The target is a bacterial glutaredoxin, a small thiol-disulfide redox protein. The binder covers its Cys-Pro-Tyr-Cys motif and the neighboring loops and helices.

Target sequence: MDNKATKPIHVYTTTYCPYCVSAKKLLESLGLTYAETNLDNDPELRARLSRENNGWRTVPMIFIGDHFVGGFTDLKSLHDAGKLNELL

Starting minibinder, 79 residues: SQRAVIAYLREVMEADPELARHLQILYEYLQEFPLTEAQLRIMLRQNIENVRDNDGASEETLREIRQVHARVIDIFRNN

Computed backbone of the complex, before any changes:
Amino acid sequence: MDNKATKPIHVYTTTYCPYCVSAKKLLESLGLTYAETNLDNDPELRARLSRENNGWRTVPMIFIGDHFVGGFTDLKSLHDAGKLNELL
Amino acid sequence: SQRAVIAYLREVMEADPELARHLQILYEYLQEFPLTEAQLRIMLRQNIENVRDNDGASEETLREIRQVHARVIDIFRNN
């Protein structure tokens, strides 16, 4: 229970990314901390993350622990459905 | 100017709620972050890619968004 709430959240972003800003603001509004990796200068990592996650192409790419959430729309949907805490 | 772009987006979104679903995120970003034209183009590319891949938008909606983006660039340059 308590230790499951410590799963790290990781957000992969680029610069000038409205969806990335919105994802970070949503997490911050919920009092959640997250690590951020900016992919502007790491196309190899971006390509690997894409391949590992069914060809996902957009930013942000959001992870809770090892679970790939998706992008902002997916994070928002989990939050709105009251299901985000289940993954923490 | 960026101010003129913000006003244009507001008008488009008020007139077309379905299109607004996809443009709201640009509108919010532009109110907070000043951009050069080059940076605006990067942001618009991010918008269309996300709409195409993640939002389930129809081809007609994608076409309309591309038209809005073209007008955004024109307004940014000329106002």

On the target, the site comprises helical residues Pro18, Tyr19, Val21, Ser22, Lys25, Phe72 and Thr73, and loop residues Thr15 to Cys17 and Trp56 to Val59. The binder engages it mainly through helices 2 and 3. All structures and effects on binding described here come from computation rather than experiment. Each mutant is made from, and compared with, the best design so far.

Tyr29Val+Asn50Val is predicted to be highly damaging to the starting design. In helix 2, Val29 keeps target Pro18 and Val21 but no longer reaches Tyr16 or Cys17. In helix 3, Val50 cannot reproduce the asparagine's hydrogen bond to the target's Val59 backbone. Either loss could be responsible.

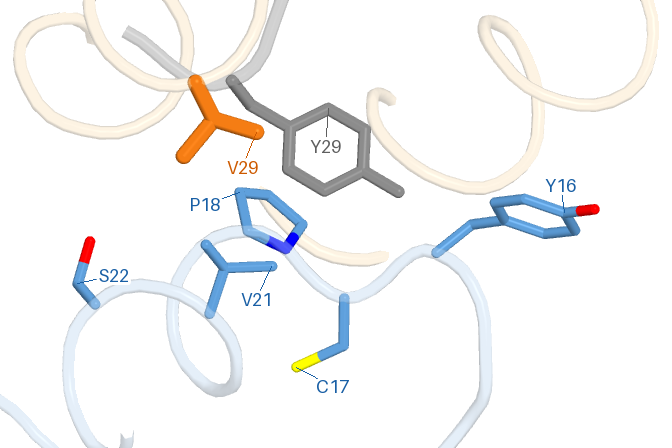
Tyr29Val near target Tyr16, Pro18 and Val21, with the old side chain gray, the new one orange and target residues blue. In every panel, a dashed line is a polar contact in that particular model; the description keeps to bonds found in a majority of the models.

Predicted affinity increases with Asn47His+Asp53Glu, both in helix 3. His47 rests against target Tyr19 in place of a hydrogen bond. Glu53 preserves the salt bridge to target Arg57 and the Thr58 contact, and its longer chain also lies along the arginine. The added packing may explain the gain, and both mutations are carried forward.

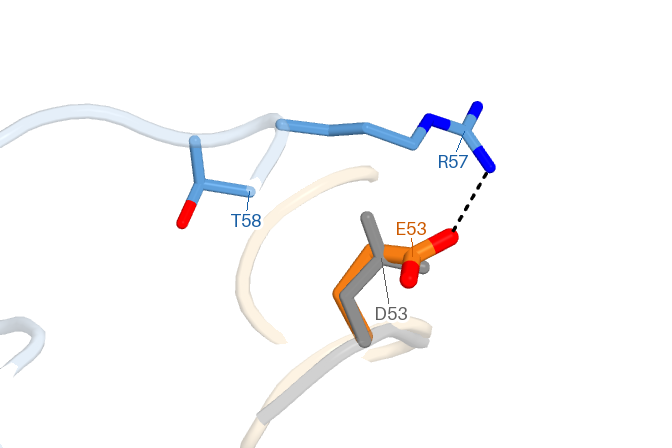
Asp53Glu beside target Arg57 and Thr58.

Glu32Asp+Asp55Ala is computed to be neutral and is not kept. The shorter acid in helix 2 still pairs with target Lys25. Loop residue 55 gives up its hydrogen bond to target Thr73, apparently at little cost.

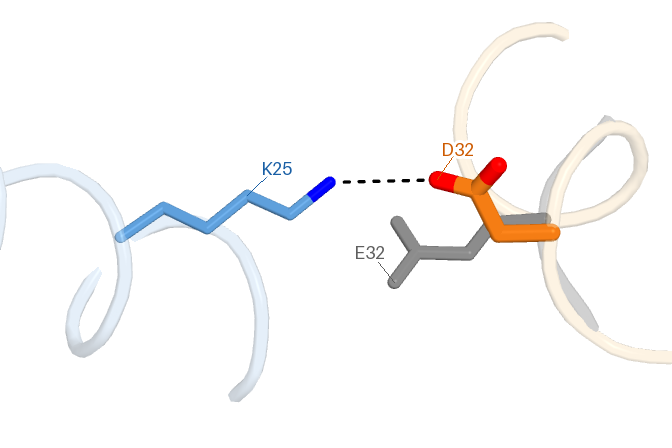
Glu32Asp beside target Lys25.

Met43Ala+Gln46Asn, in helix 3, is predicted to be advantageous. Ala43 loses target Tyr16 but retains Pro18. Whereas Gln46 hydrogen-bonds to target Thr14, Asn46 sits against Cys17 and Pro18 and bonds to the backbone of Tyr19 and Val59. The smaller side chains may let the helix settle closer, although their contributions cannot be separated. This mutant becomes the best design so far.

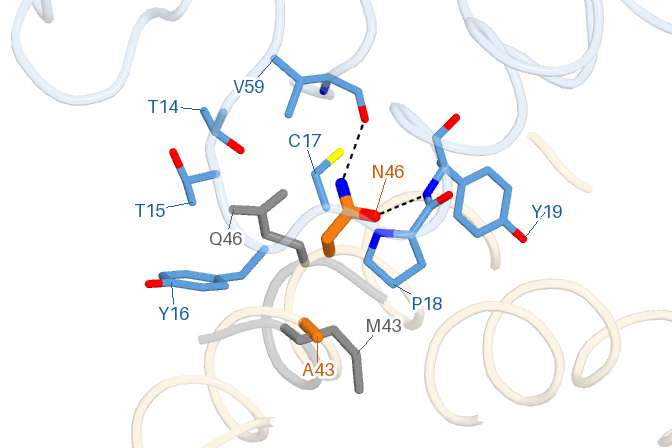
Met43Ala and Gln46Asn around target Cys17, Pro18, Tyr19 and Val59.

Asn46Gln+Asn50Tyr leaves predicted affinity about the same and is set aside. Gln46 returns to target Thr14, and the asparagines' backbone bonds disappear. Tyr50 stays against target Tyr19 while hydrogen-bonding to Thr73 and the backbone of Phe72 and Thr73, which may compensate.

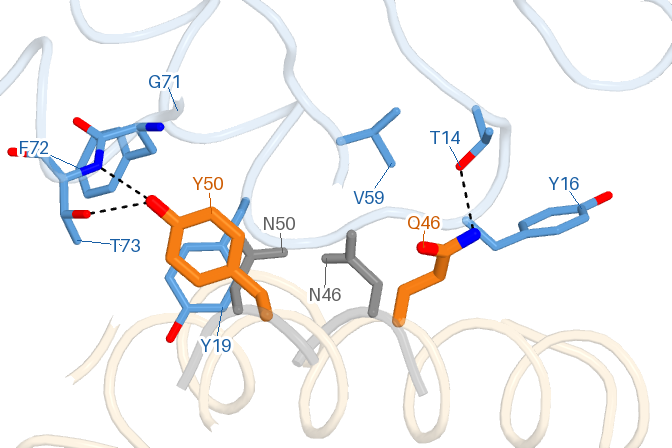
Asn46Gln and Asn50Tyr with target Thr14, Tyr19, Phe72 and Thr73.

The Tyr29Asp+Glu32Trp mutant is expected to be a much weaker binder. Asp29 loses target Tyr16 and places a charge against nonpolar Pro18 and Val21, probably a costly setting for a carboxylate. Trp32 touches target Lys25 but cannot form the salt bridge, and binder Phe33 loses target Val21.

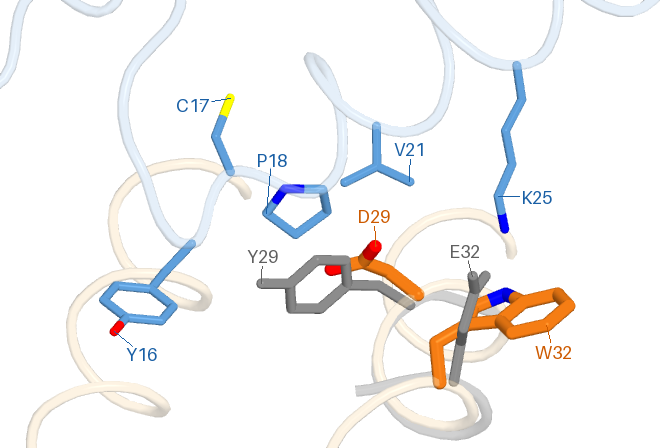
Tyr29Asp and Glu32Trp near target Tyr16, Pro18, Val21 and Lys25.

Asn46Leu+His47Asn is predicted to be tolerated, with no gain to carry forward. Leu46 still contacts target Cys17 and Pro18 but lacks the backbone hydrogen bonds. Asn47 bonds to target Tyr19, which the histidine by now only grazes, so the changes may offset each other.

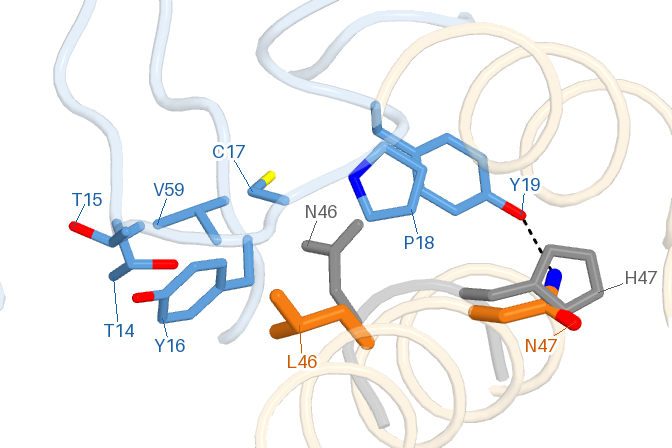
Asn46Leu and His47Asn near target Cys17, Pro18, Tyr19 and Val59.

Tyr29Phe+Asp55Glu has little computed effect and is not adopted. Phe29 holds target Tyr16, Pro18 and Val21 and adds Cys17, suggesting that the ring matters more than the hydroxyl. Glu55 maintains the hydrogen bond to target Tyr19 but loses the one to Thr73.

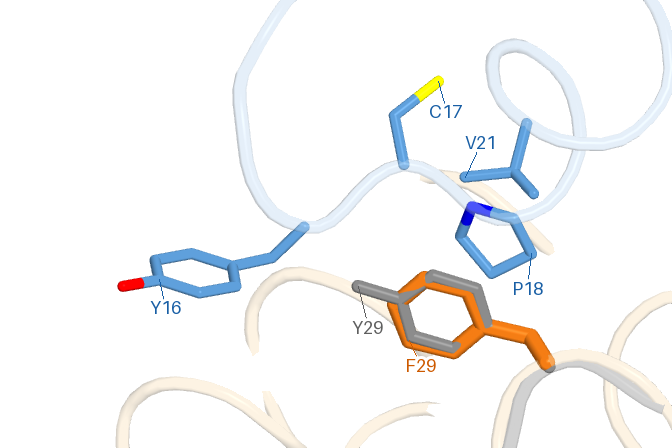
Tyr29Phe among target Tyr16, Cys17, Pro18 and Val21.

With Asn50Asp+Glu53Arg, predicted affinity decreases sharply. The binder adopts a different pose, in which Asp50 leaves target Tyr19 and Val59 and only brushes Tyr16. Arg53 loses target Thr58 and finds no stable partner. Burial of an acid or repulsion from target Arg57 could drive the shift.

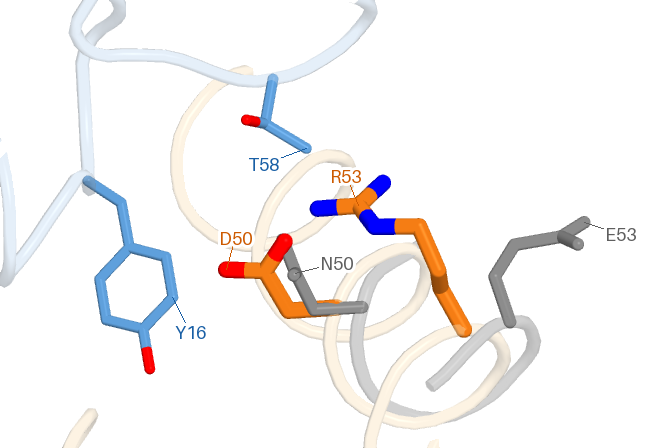
Asn50Asp and Glu53Arg near target Tyr16 and Thr58, with the old binder superimposed on the new pose.

Tyr29Phe+Asn50Tyr is expected to bind about as well as the best design so far, which stays unchanged. Phe29 again preserves the ring contacts. Tyr50 trades the bond to target Val59 for bonds to Phe72 and Thr73, and also touches Pro60 and Gly71. These gains may be balanced by binder Asn46, whose backbone bonding moves from target Tyr19 and Val59 to Tyr16.

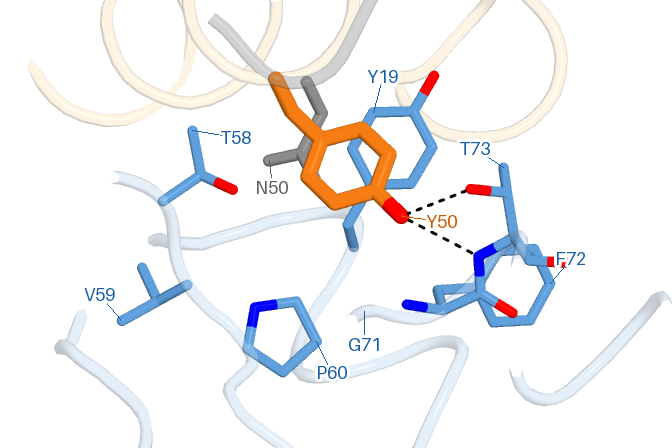
Asn50Tyr among target Tyr19, Pro60, Gly71, Phe72 and Thr73.

Gln39Phe+Asn50Ser is computed to be strongly unfavorable. In helix 3, Phe39 still meets target Tyr16 but lacks the glutamine's hydrogen bond to it. Ser50 retains the contacts with target Tyr19 and Val59, while binder Asn46 shifts from target Cys17, Pro18 and Tyr19 toward the Tyr16 backbone. The missing bond at 39 or this rearrangement may account for the drop.

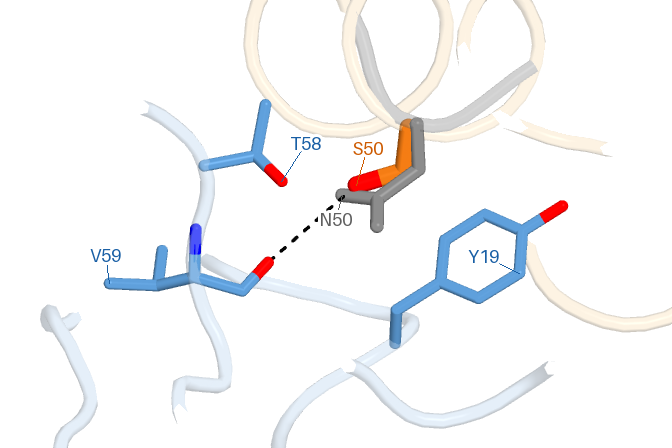
Asn50Ser beside target Tyr19, Thr58 and Val59.

Asn46Arg+Asp55Arg is predicted to be damaging. Binder Arg46 exchanges the backbone bonds for a bond to target Thr14 and approaches the target's own Arg46, where the like charges probably repel. Arg55 loses hold of target Tyr19 and Thr73.

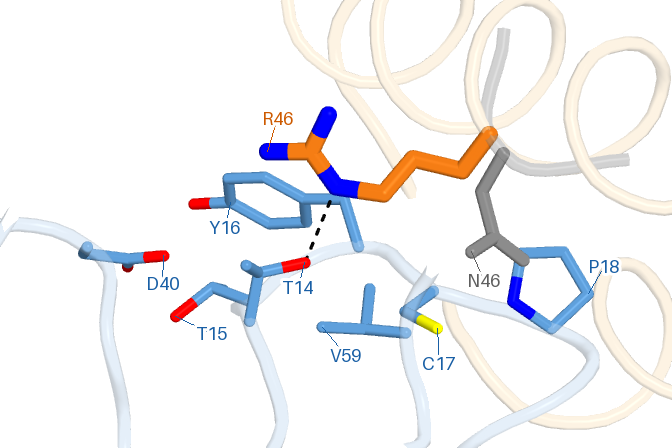
Asn46Arg near target Thr14, Cys17, Asp40 and Val59.

Predicted affinity is essentially unchanged by Glu53Ile+Asp55Val, which is not retained. Ile53 keeps target Thr58 and adds contact with Arg57, whereas Val55 hardly reaches Tyr19 and Thr73. Neither acid appears essential, and Glu53 already lacks its earlier salt bridge in the best design so far.

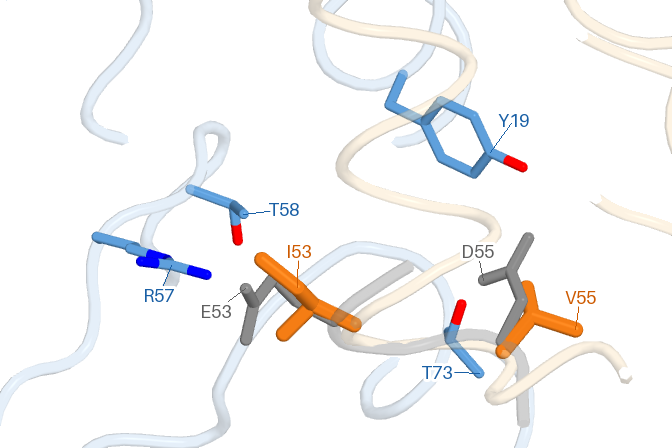
Glu53Ile and Asp55Val with target Tyr19, Arg57, Thr58 and Thr73.

The Tyr29Phe+Ala43Leu mutant is expected to be a weaker binder. Phe29 makes the same contacts as in the neutral mutants, which points to the leucine as the likelier cause. Leu43 extends from target Pro18 to Tyr16 and Cys17, but binder Asn46 loses its bonds to the target's Tyr19 and Val59 backbone, possibly through crowding.

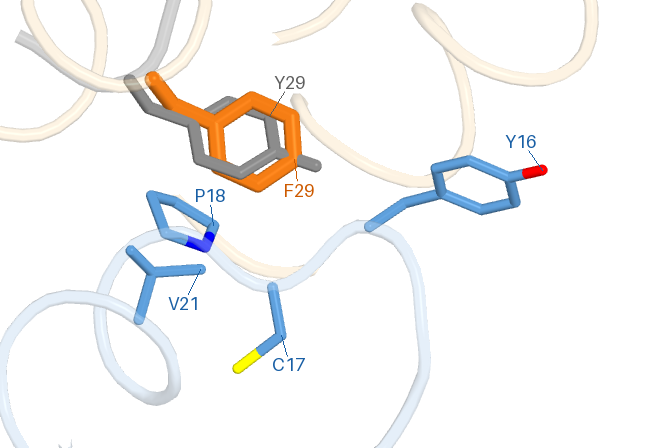
Tyr29Phe beside target Tyr16, Cys17, Pro18 and Val21.

Tyr29Val+Ala43Asn is computed to be highly unfavorable. No reliable pose emerges, so the new contacts are unknown. Removing the ring from target Tyr16, Pro18 and Val21 is a plausible cause, and a polar amide beside Pro18 may add to it.

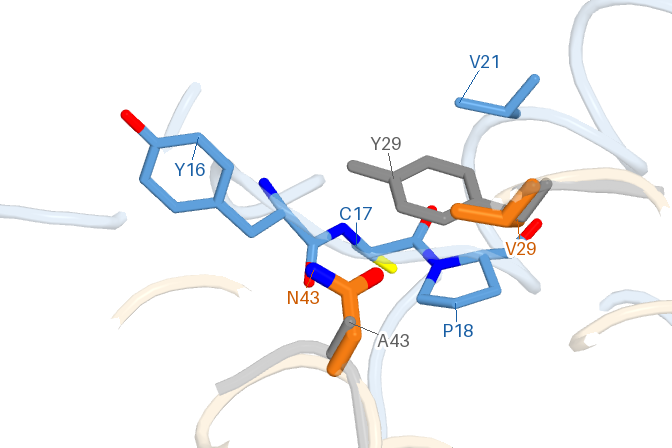
Tyr29Val and Ala43Asn superimposed on the earlier design's pose, near target Tyr16, Pro18 and Val21.

For Tyr29Arg+Glu53Lys, predicted affinity decreases steeply. The binder cannot be placed with confidence, so contacts cannot explain the result. In the earlier pose, Arg29 would bring charge to the nonpolar patch at target Pro18 and Val21, and Lys53 would lie near the positive Arg57.

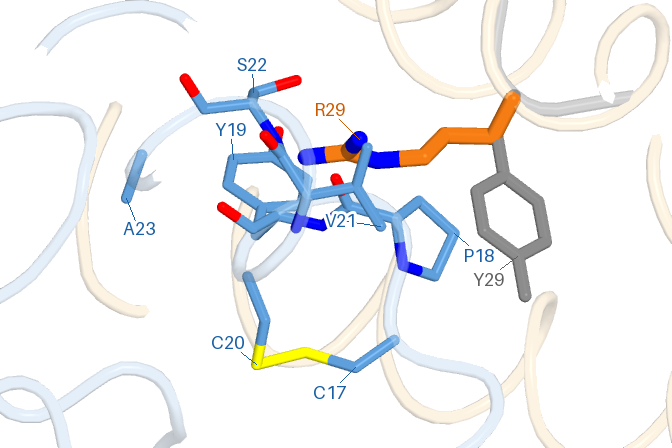
Tyr29Arg superimposed on the earlier design's pose, near target Pro18, Val21 and Ser22.

Asn46His+Asp55Glu is predicted to be tolerated, without improvement. His46 touches target Cys17 and bonds to Thr14 instead of the Tyr19 and Val59 backbone, while Glu55 keeps Tyr19 but not Thr73. New packing of binder His47 and Asn50 against target Tyr19 and Thr58, respectively, may make up the difference.

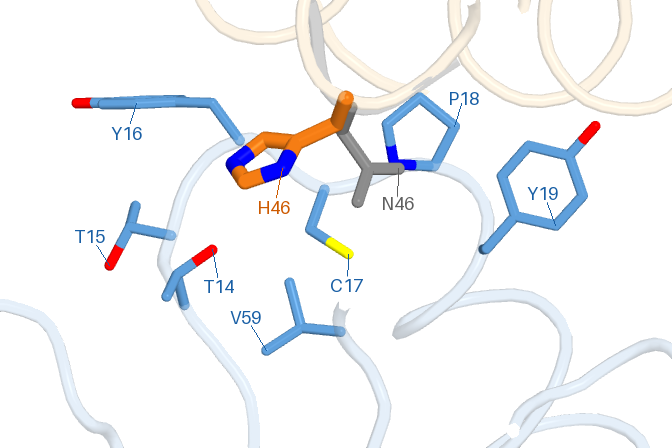
Asn46His near target Thr14, Cys17, Tyr19 and Val59.

The best design overall is Met43Ala+Gln46Asn+Asn47His+Asp53Glu. It has a confidently modelled interface and is expected to be a much stronger binder than the start.

Final sequence: SQRAVIAYLREVMEADPELARHLQILYEYLQEFPLTEAQLRIALRNHIENVRENDGASEETLREIRQVHARVIDIFRNN

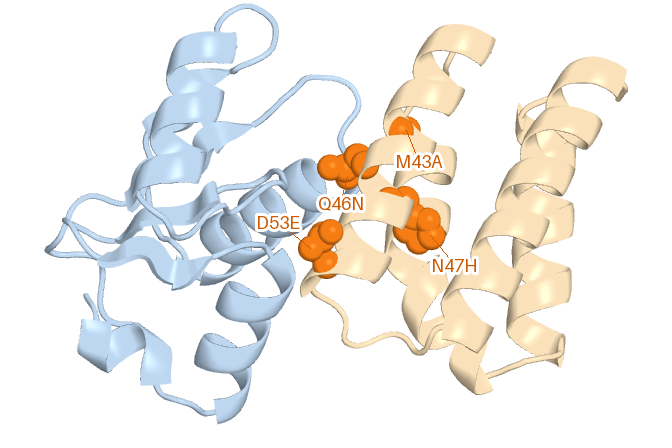
The final complex, with the target pale blue, the binder pale orange and side chains that differ from the start as orange spheres.

The predictions favor an aromatic ring, Tyr or Phe, at binder position 29 over target Tyr16, Pro18 and Val21. Every mutant with a small or charged residue there fares far worse, although each carries a second mutation. In helix 3, they favor Gln39 bonded to target Tyr16, and a small Ala43 paired with Asn46, whose amide reaches the target backbone. Gln, Leu and His are tolerated at 46 in the combinations tried. Position 50 is best served by Asn bonding to target Val59 or Tyr reaching Phe72 and Thr73. Binder Ile25, Phe33, Leu35, Ile42 and Asn54 supply further contacts, but their importance is untested.

The edges appear more permissive, accepting either acid at 32 opposite target Lys25, His or Asn at 47, Glu or Ile at 53, and acidic or small nonpolar residues at 55. On the evidence of paired mutations, the predictions argue against positive charge at 46, 53 or 55, Phe at 39, Leu or Asn at 43, and Val, Asp or Ser at 50.